User: What is the target, and where does the antibody sit on it?

Reply: It is SAMN00768000_1079, a bacterial nucleoid-associated protein. The modeled site is rich in charged residues and spans two helical stretches, a short loop and neighboring strands.

User: Here are the sequences, with each chain numbered sequentially and no antibody scheme applied.

Target: MGFNANNMQKMMKQVQKMQQDMARVQEELQHEMVEVETGGVVKAVFNGHGEIQSITIQPEAVDPSDVEMLQDLILAAVREGQKKSQELASSRLNDVTKGMNLPNIPGLM

Starting antibody Fv: VH: QITLKESGPTLVKPTQTLTLTCTVSGFSLTDYRVHWIRQPPGKALEWLGVIGSGGSYIYNAAFMSRLTITKDNSKNQVVLTMNNMDPVDTATYYCARSPNSTYHFDYWGQGTLVTVSS VL: DIQMTQSPSSLSASVGDRVTITCKASQDVGDDLAWYQQKPGKAPKLLIYDADDLQTGVPDRFSGSGYGTDFTFTISSLQPEDIATYFCQQDGRLPLTFGQGTKLEIK

Co-folded model of the target and the binder:
Amino acid sequence: MGFNANNMQKMMKQVQKMQQDMARVQEELQHEMVEVETGGVVKAVFNGHGEIQSITIQPEAVDPSDVEMLQDLILAAVREGQKKSQELASSRLNDVTKGMNLPNIPGLM
Amino acid sequence: QITLKESGPTLVKPTQTLTLTCTVSGFSLTDYRVHWIRQPPGKALEWLGVIGSGGSYIYNAAFMSRLTITKDNSKNQVVLTMNNMDPVDTATYYCARSPNSTYHFDYWGQGTLVTVSS
Amino acid sequence: DIQMTQSPSSLSASVGDRVTITCKASQDVGDDLAWYQQKPGKAPKLLIYDADDLQTGVPDRFSGSGYGTDFTFTISSLQPEDIATYFCQQDGRLPLTFGQGTKLEIK
Repeated sequence: MGFNANNMQKMMKQVQKMQQDMARVQEELQHEMVEVETGGVVKAVFNGHGEIQSITIQPEAVDPSDVEMLQDLILAAVREGQKKSQELASSRLNDVTKGMNLPNIPGLM
Repeated sequence: QITLKESGPTLVKPTQTLTLTCTVSGFSLTDYRVHWIRQPPGKALEWLGVIGSGGSYIYNAAFMSRLTITKDNSKNQVVLTMNNMDPVDTATYYCARSPNSTYHFDYWGQGTLVTVSS
Repeated sequence: DIQMTQSPSSLSASVGDRVTITCKASQDVGDDLAWYQQKPGKAPKLLIYDADDLQTGVPDRFSGSGYGTDFTFTISSLQPEDIATYFCQQDGRLPLTFGQGTKLEIK
């Protein structure tokens, strides 16, 4: 595969577009939400940056004689929420790179 | 053939909750975003929010305290719920799809007029 | 929020005329601008995306141009079936925002 000045300029413009699209996606992920629920009684909402936005606990989940069960439900919701947030961010960023038809250049990427 | 169709009540009283269903055909909700947009009489369109192909969502900050968008991929349905309706919420409500990489709408429903009046 | 201002708000022209509608964004949106046609009682139809890209199936008498804040939509030779309201939409920033529309009539 041959490279000349015109091919390098086209590739640089594609990289610039990818960088711009990645910045836009990062800004959008700040406001993009995923929701998780555990046991039907604990809900948590995370944005696409892994930041918890809210947690909602139904009153029937609160048993003072078994605090450990409530802690386990909350922990499960937080862990699943962080996982879904990370998957969302990865999927959105992968979509940006897959939309570009970069030439196969040894040492680039 | 790709279609989207809004259904639900056309008359709602102030303070009530509006629920509209967008039923889609000819594409999978796992491949496209679906948006809700409304148009008050004589005014510009207003974007309400979007639910993504994976179930994530973004709401317009102006409506986010009253707005919920959900979907059921197996039923081909996207549901808009809007609490505490007011006469200023009278509008034609549309659902529309966009590809995952863009926010322009290649297919729209025909819209449904919702009137909020006592 | 990015305000979109269209002009004119209404327009009358003859069959065969060149028609031009403008749309101004309050902030730079790059080429992230779409144009729609909406006939009374019908769903909006996407005509142009990314400022100047023609949607599949749209006649080539429709075109768009512009970058940043100033955008132009053109019908090169008006046809009777082009009677509609036309509106722009920016898709570069959330929330998505729309122009107020331009009602196009035939003289």

How should I read the comparisons?

Reply: Every effect on binding is estimated from computed structures, and none has been tested experimentally. Each step is compared with the baseline, the best design up to that point. Antibody residues are marked VH or VL.

User: What happens with threonine in place of VH Ser56 and phenylalanine in place of VH Tyr57?

Reply: The serine hydrogen-bonds to target Glu32 and rests against it and Leu88, while the tyrosine lies against target Met33, their backbones hydrogen-bonded. The pair is predicted to impair binding. The variant has no reliably modeled position, so neither mutation can be singled out.

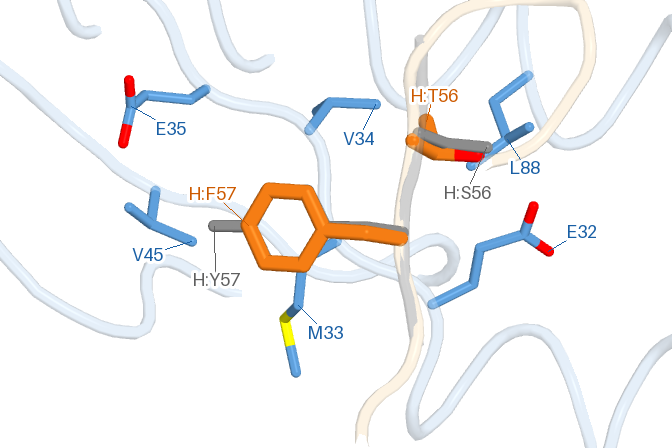
Threonine and phenylalanine (orange) in place of VH Ser56 and Tyr57 (gray), overlaid on the earlier pose, with target Glu32, Met33 and Leu88 (blue). The close-ups each come from a single predicted structure, whose polar contacts are dashed; the description keeps to bonds found in a majority of the models.

User: And glycine in place of VL Asp91, with lysine in place of VL Arg93?

Reply: Neither original residue touches the target consistently. The predicted gain is large, and both mutations enter the baseline. The glycine backbone hydrogen-bonds to target Arg24, the lysine finds no steady partner, and VL Asp32 comes near the like-charged target Asp21. Removing an acid near that target acid may help, though the two mutations are not separated.

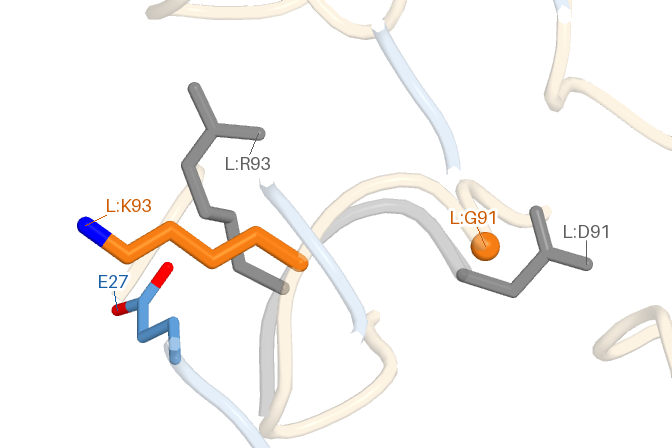
Glycine and lysine in place of VL Asp91 and Arg93, with target Glu27.

User: What about glycine in place of VH Ser56 and leucine in place of VH Tyr57?

Reply: The originals still engage target Glu32, Leu88 and Met33. This variant is expected to be a much weaker binder. Its placement is too uncertain to read contacts from, but glycine lacks the hydroxyl that serine offers target Glu32, which may contribute.

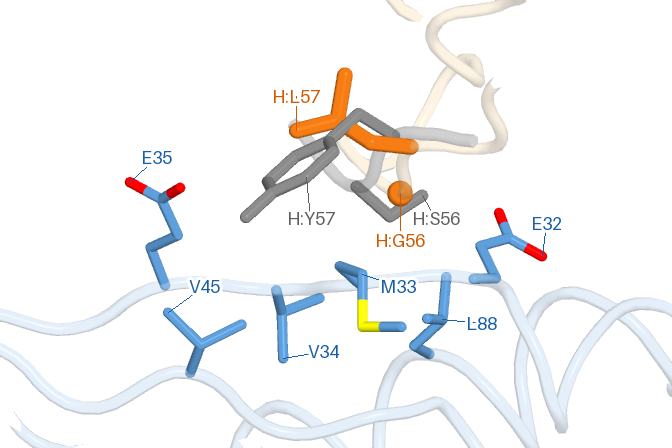
Glycine and leucine in place of VH Ser56 and Tyr57, with target Glu32, Met33 and Leu88.

User: How does glycine in place of VH Ser101 fare?

Reply: The serine's backbone hydrogen-bonds to target Arg24. The predicted effect is strongly negative. Glycine only grazes that arginine. It has the same backbone atoms, so its extra flexibility may be letting CDR-H3 drift from the shape that makes the bond.

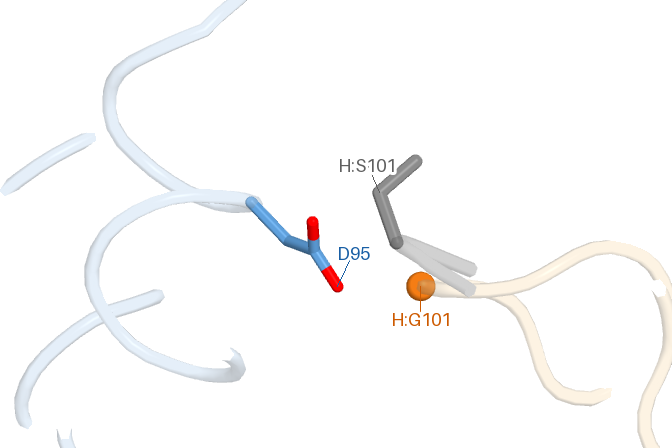
Glycine in place of VH Ser101, with target Asp95.

User: Suppose there is arginine in place of VH Tyr57 and tyrosine in place of VH Asn100.

Reply: VH Tyr57 lies against target Met33, and VH Asn100 just brushes target Asp95. The result is a predicted loss. Arginine keeps the backbone bond to target Met33 but loses the packing, a plausible cause, while the new tyrosine makes little contact with target Asp95.

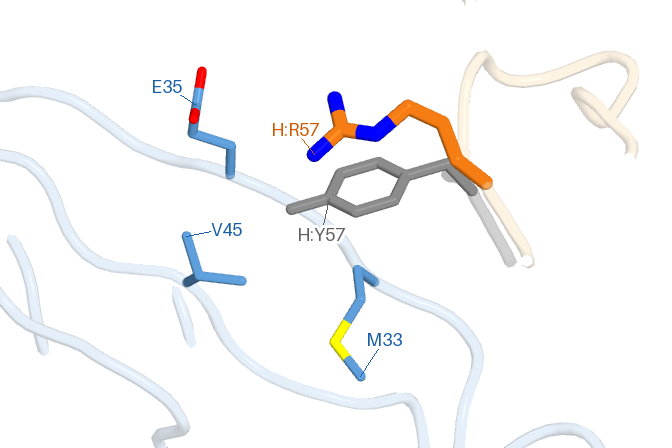
Arginine in place of VH Tyr57, with target Met33, Glu35 and Val45.

User: What does leucine in place of VH Ile58 do?

Reply: The isoleucine sits against target Glu32. Replacing it is predicted to impair binding. Leucine touches both target His31 and Glu32, so the contacts do not explain the result.

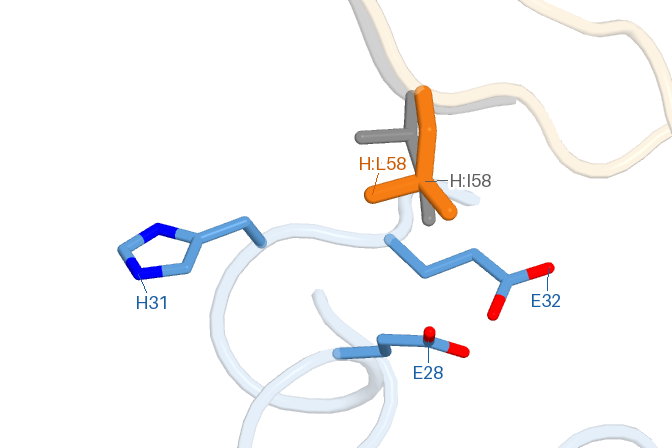
Leucine in place of VH Ile58, with target Glu28, His31 and Glu32.

User: And arginine in place of VH Tyr57 by itself?

Reply: The tyrosine provides both packing and a backbone bond at target Met33. Here the predicted loss is large. Again only the backbone bond survives, suggesting that the ring's packing matters. The earlier pair fares less badly, so tyrosine at VH position 100 may offset part of the cost.

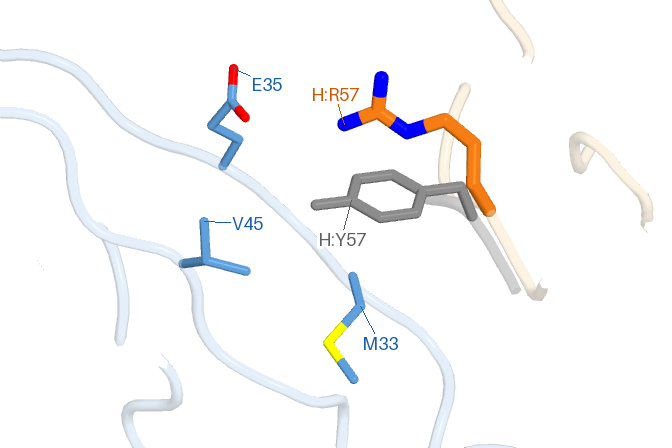
Arginine in place of VH Tyr57, near target Met33, Glu35 and Val45.

User: What follows from lysine in place of VL Asp31?

Reply: The aspartate forms a salt bridge with target Lys17. The predicted effect is negative. The new lysine has no lasting contact, probably because reversing the charge turns an attraction into a repulsion.

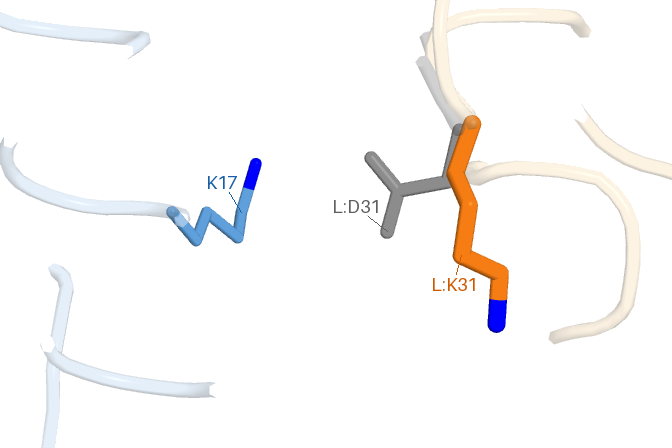
Lysine in place of VL Asp31, with target Lys17.

User: How about isoleucine in place of VH Ser56?

Reply: The serine sits against target Glu32 and Leu88, hydrogen-bonding to the former. A much weaker binder is expected. No dependable pose emerges, but a bulky, branched side chain without a hydroxyl plausibly suits neither the space nor the glutamate.

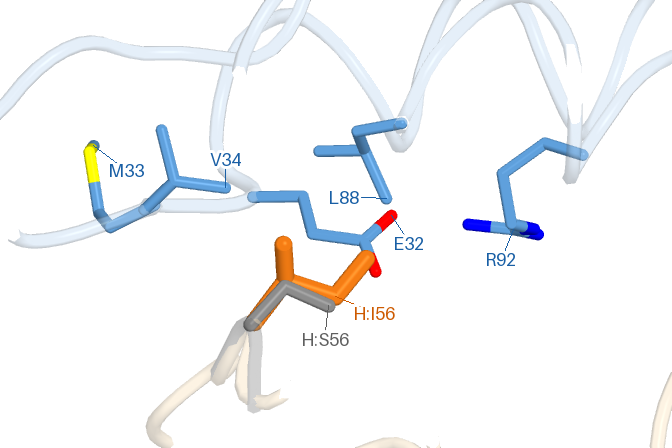
Isoleucine in place of VH Ser56, overlaid on the earlier pose, with target Glu32, Leu88 and Arg92.

User: What about isoleucine in place of VH Tyr57 and tyrosine in place of VL Gly30?

Reply: VH Tyr57 rests on target Met33, while the glycine scarcely reaches target Gln20. Together the mutations are predicted to impair binding. The new VL tyrosine settles against target Gln20, but isoleucine retains only the backbone bond to target Met33. The lost packing may outweigh the added contact.

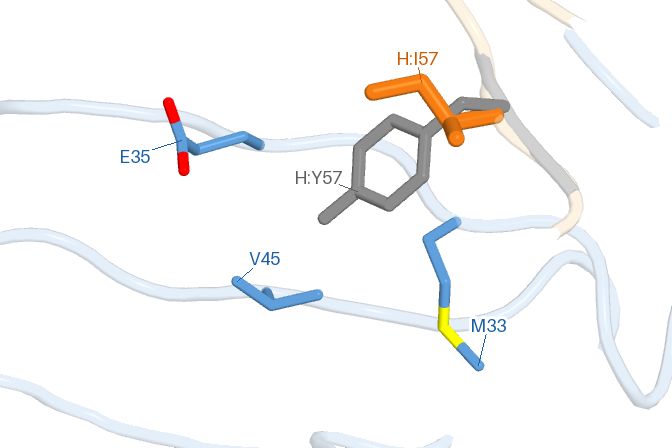
Isoleucine in place of VH Tyr57, with target Met33, Glu35 and Val45.

User: This step has aspartate in place of VL Gly91 and serine in place of VL Gly92. What changes?

Reply: VL Gly91 bonds to target Arg24 through its backbone, and VL Gly92 skims the same residue. There is a predicted loss. The bond disappears, and both new residues make only glancing contact with the arginine. Since VL Lys93 is still present, this hints that position 91 matters in the earlier predicted gain, although the serine clouds the comparison.

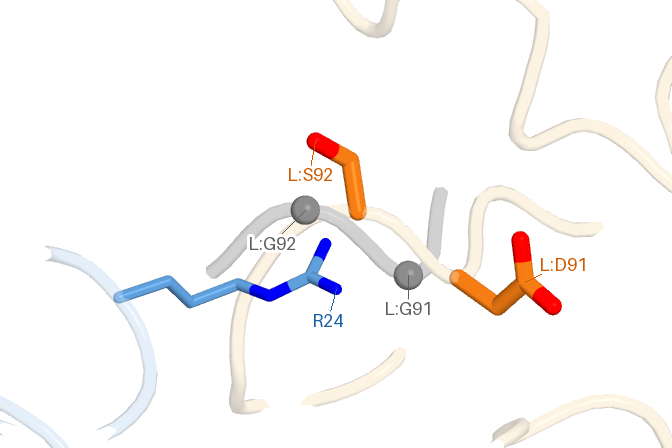
Aspartate and serine in place of VL Gly91 and Gly92, with target Arg24.

User: And leucine in place of VH Ser56, with glutamate in place of VL Gly91?

Reply: The serine contacts target Glu32 and Leu88, and the glycine bonds to target Arg24. The predicted effect is strongly negative. The complex cannot be modeled with confidence. Either mutation could be responsible, as one removes the serine hydroxyl and the other returns an acid to VL position 91.

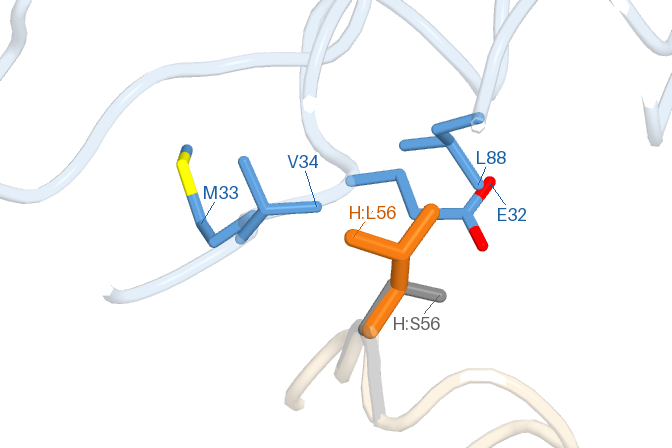
Leucine in place of VH Ser56, overlaid on the earlier pose, with target Glu32, Met33 and Leu88.

User: What happens with proline in place of VH Ser53?

Reply: This serine has no consistent contact with the target. The mutation is predicted to improve binding and joins the baseline. Proline has no steady partner either, so contacts offer no explanation. Its ring restricts the backbone and might stabilize CDR-H2, which carries VH Ser56 and Tyr57.

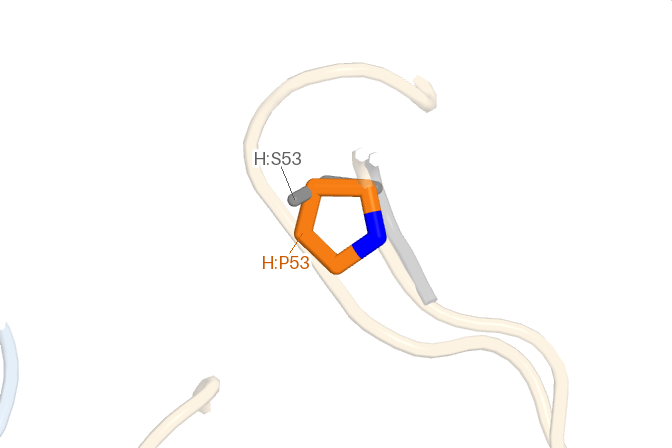
Proline in place of VH Ser53, with no target residue close enough to draw.

User: How does asparagine in place of VH Tyr103 fare?

Reply: The tyrosine leans on target Glu28 and hydrogen-bonds to it. This variant is expected to be a much stronger binder and becomes the baseline. Asparagine keeps a hydrogen bond to that glutamate. Nearby, VH Asn100 gains hydrogen bonds to target Ser91 and Arg92, and VH Ser101 packs against target Asp95. The smaller side chain probably lets CDR-H3 settle closer to that helix.

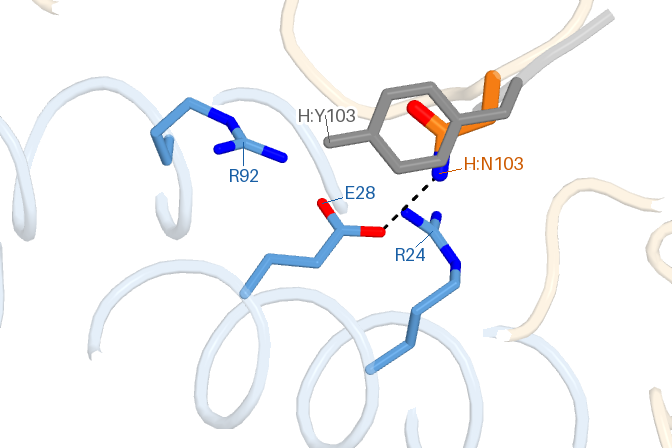
Asparagine in place of VH Tyr103, with target Arg24, Glu28 and Arg92.

User: And aspartate in place of VH Asn103?

Reply: The asparagine hydrogen-bonds to target Glu28. Predicted binding is about the same, so the baseline keeps asparagine. Aspartate forms a salt bridge with target Arg24 but sits near the negative target Glu28, and the two effects may cancel.

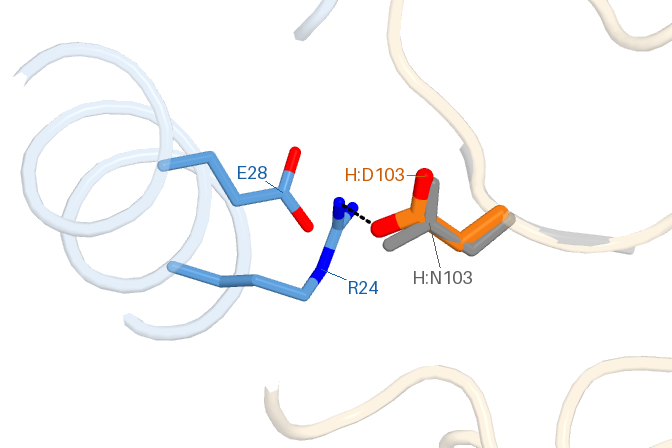
Aspartate in place of VH Asn103, with target Arg24 and Glu28.

User: What does lysine in place of VH Ser56 do?

Reply: The serine still hydrogen-bonds to target Glu32 and touches target Leu88. A large predicted loss follows. Lysine lies against target Glu32, Leu88 and Arg92, yet makes no hydrogen bond or salt bridge. Losing the bond while bringing a positive charge beside an arginine is the likely cost.

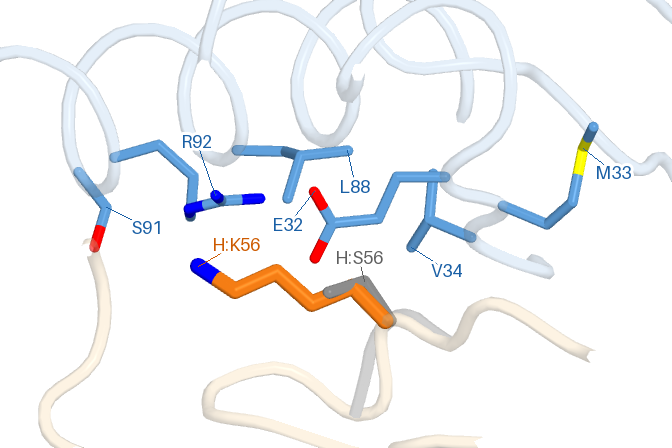
Lysine in place of VH Ser56, with target Glu32, Leu88 and Arg92.

User: How about glutamate in place of VH Thr102?

Reply: The threonine makes only marginal contact with target Arg24. The predicted effect is neutral, and the baseline stands. Glutamate gains a salt bridge to that arginine but approaches target Asp21, so attraction and repulsion again seem to balance.

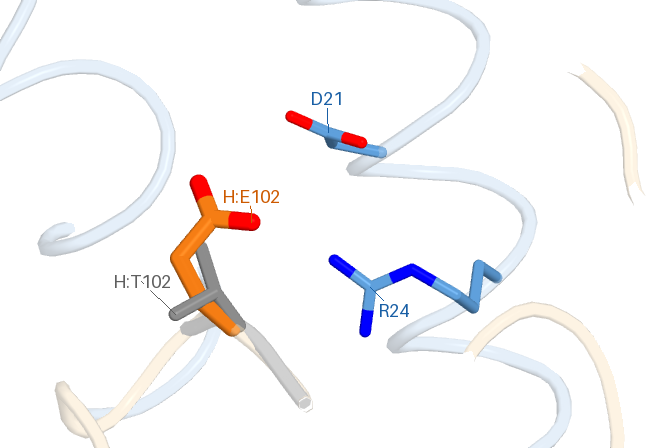
Glutamate in place of VH Thr102, with target Asp21 and Arg24.

User: What about tryptophan in place of VL Asp31 and tyrosine in place of VL Gly91?

Reply: The aspartate rests against target Lys17 in a salt bridge, and in this baseline the glycine only brushes target Arg24 and Glu28. Predicted binding is essentially unchanged, and neither mutation is kept. Tryptophan packs against target Lys13 and Lys17 and hydrogen-bonds to target Gln16 and, through its backbone, Gln20. The tyrosine touches little. Elsewhere, VH Arg33, Asn100 and Thr102 gain contacts with target Glu28, Arg92 and Arg24, respectively, while VH Ile58 leaves target His31. The new contacts may simply make up for those lost.

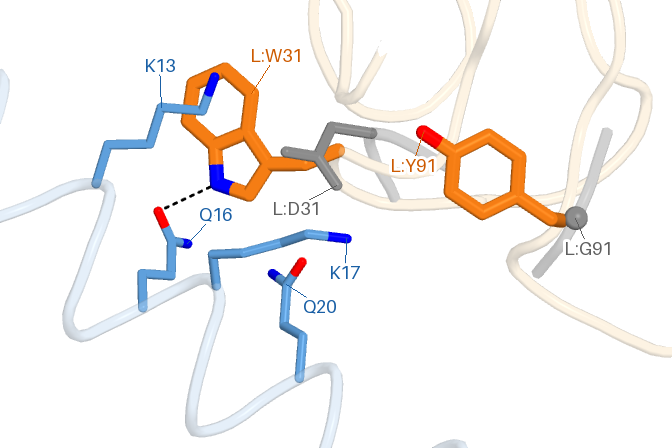
Tryptophan and tyrosine in place of VL Asp31 and Gly91, with target Lys13, Gln16, Lys17 and Gln20.

User: Which design comes out best overall?

Reply: It is the baseline carrying VH Pro53, VH Asn103, VL Gly91 and VL Lys93. It is expected to be a much stronger binder than the starting design, and its interface is modeled with confidence.

Its sequence is: VH: QITLKESGPTLVKPTQTLTLTCTVSGFSLTDYRVHWIRQPPGKALEWLGVIGPGGSYIYNAAFMSRLTITKDNSKNQVVLTMNNMDPVDTATYYCARSPNSTNHFDYWGQGTLVTVSS VL: DIQMTQSPSSLSASVGDRVTITCKASQDVGDDLAWYQQKPGKAPKLLIYDADDLQTGVPDRFSGSGYGTDFTFTISSLQPEDIATYFCQQGGKLPLTFGQGTKLEIK

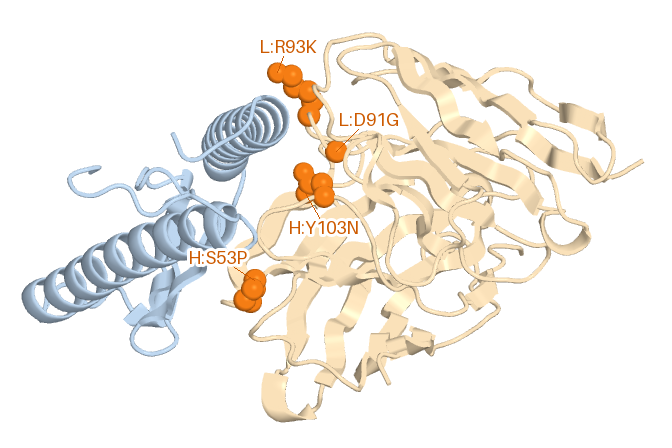
The whole final complex, with the target pale blue, the antibody pale orange and side chains that differ from the start as orange spheres.

User: So what does this target want from a binder?

Reply: At the target's loop and strand, the predictions favor a small hydroxyl-bearing serine at VH position 56, bonded to target Glu32, and tyrosine at VH position 57, lying against target Met33 and Glu35. Every variant that replaces either is a predicted loss. Beside them, VH Ile58 is preferred to leucine, and VH Pro53 appears to help indirectly.

Along the helices, they favor a compact polar residue at VH position 103, facing target Glu28, with VH Asn100 and Ser101 hydrogen-bonding to target Arg24, Ser91, Arg92 and Asp95. Acidic VL residues meet the target's positive charges: VL Asp31, Asp32 and Asp50 pair with target Lys17, and VL Asp52 with target Lys13. Glycine suits VL position 91, although tyrosine is tolerated there alongside VL Trp31.

The predictions argue against glycine at VH position 101, lysine at VL position 31 and, less certainly, acids at VL position 91. They also show no net benefit from a salt bridge to target Arg24 when the added acid lands beside target Asp21 or Glu28.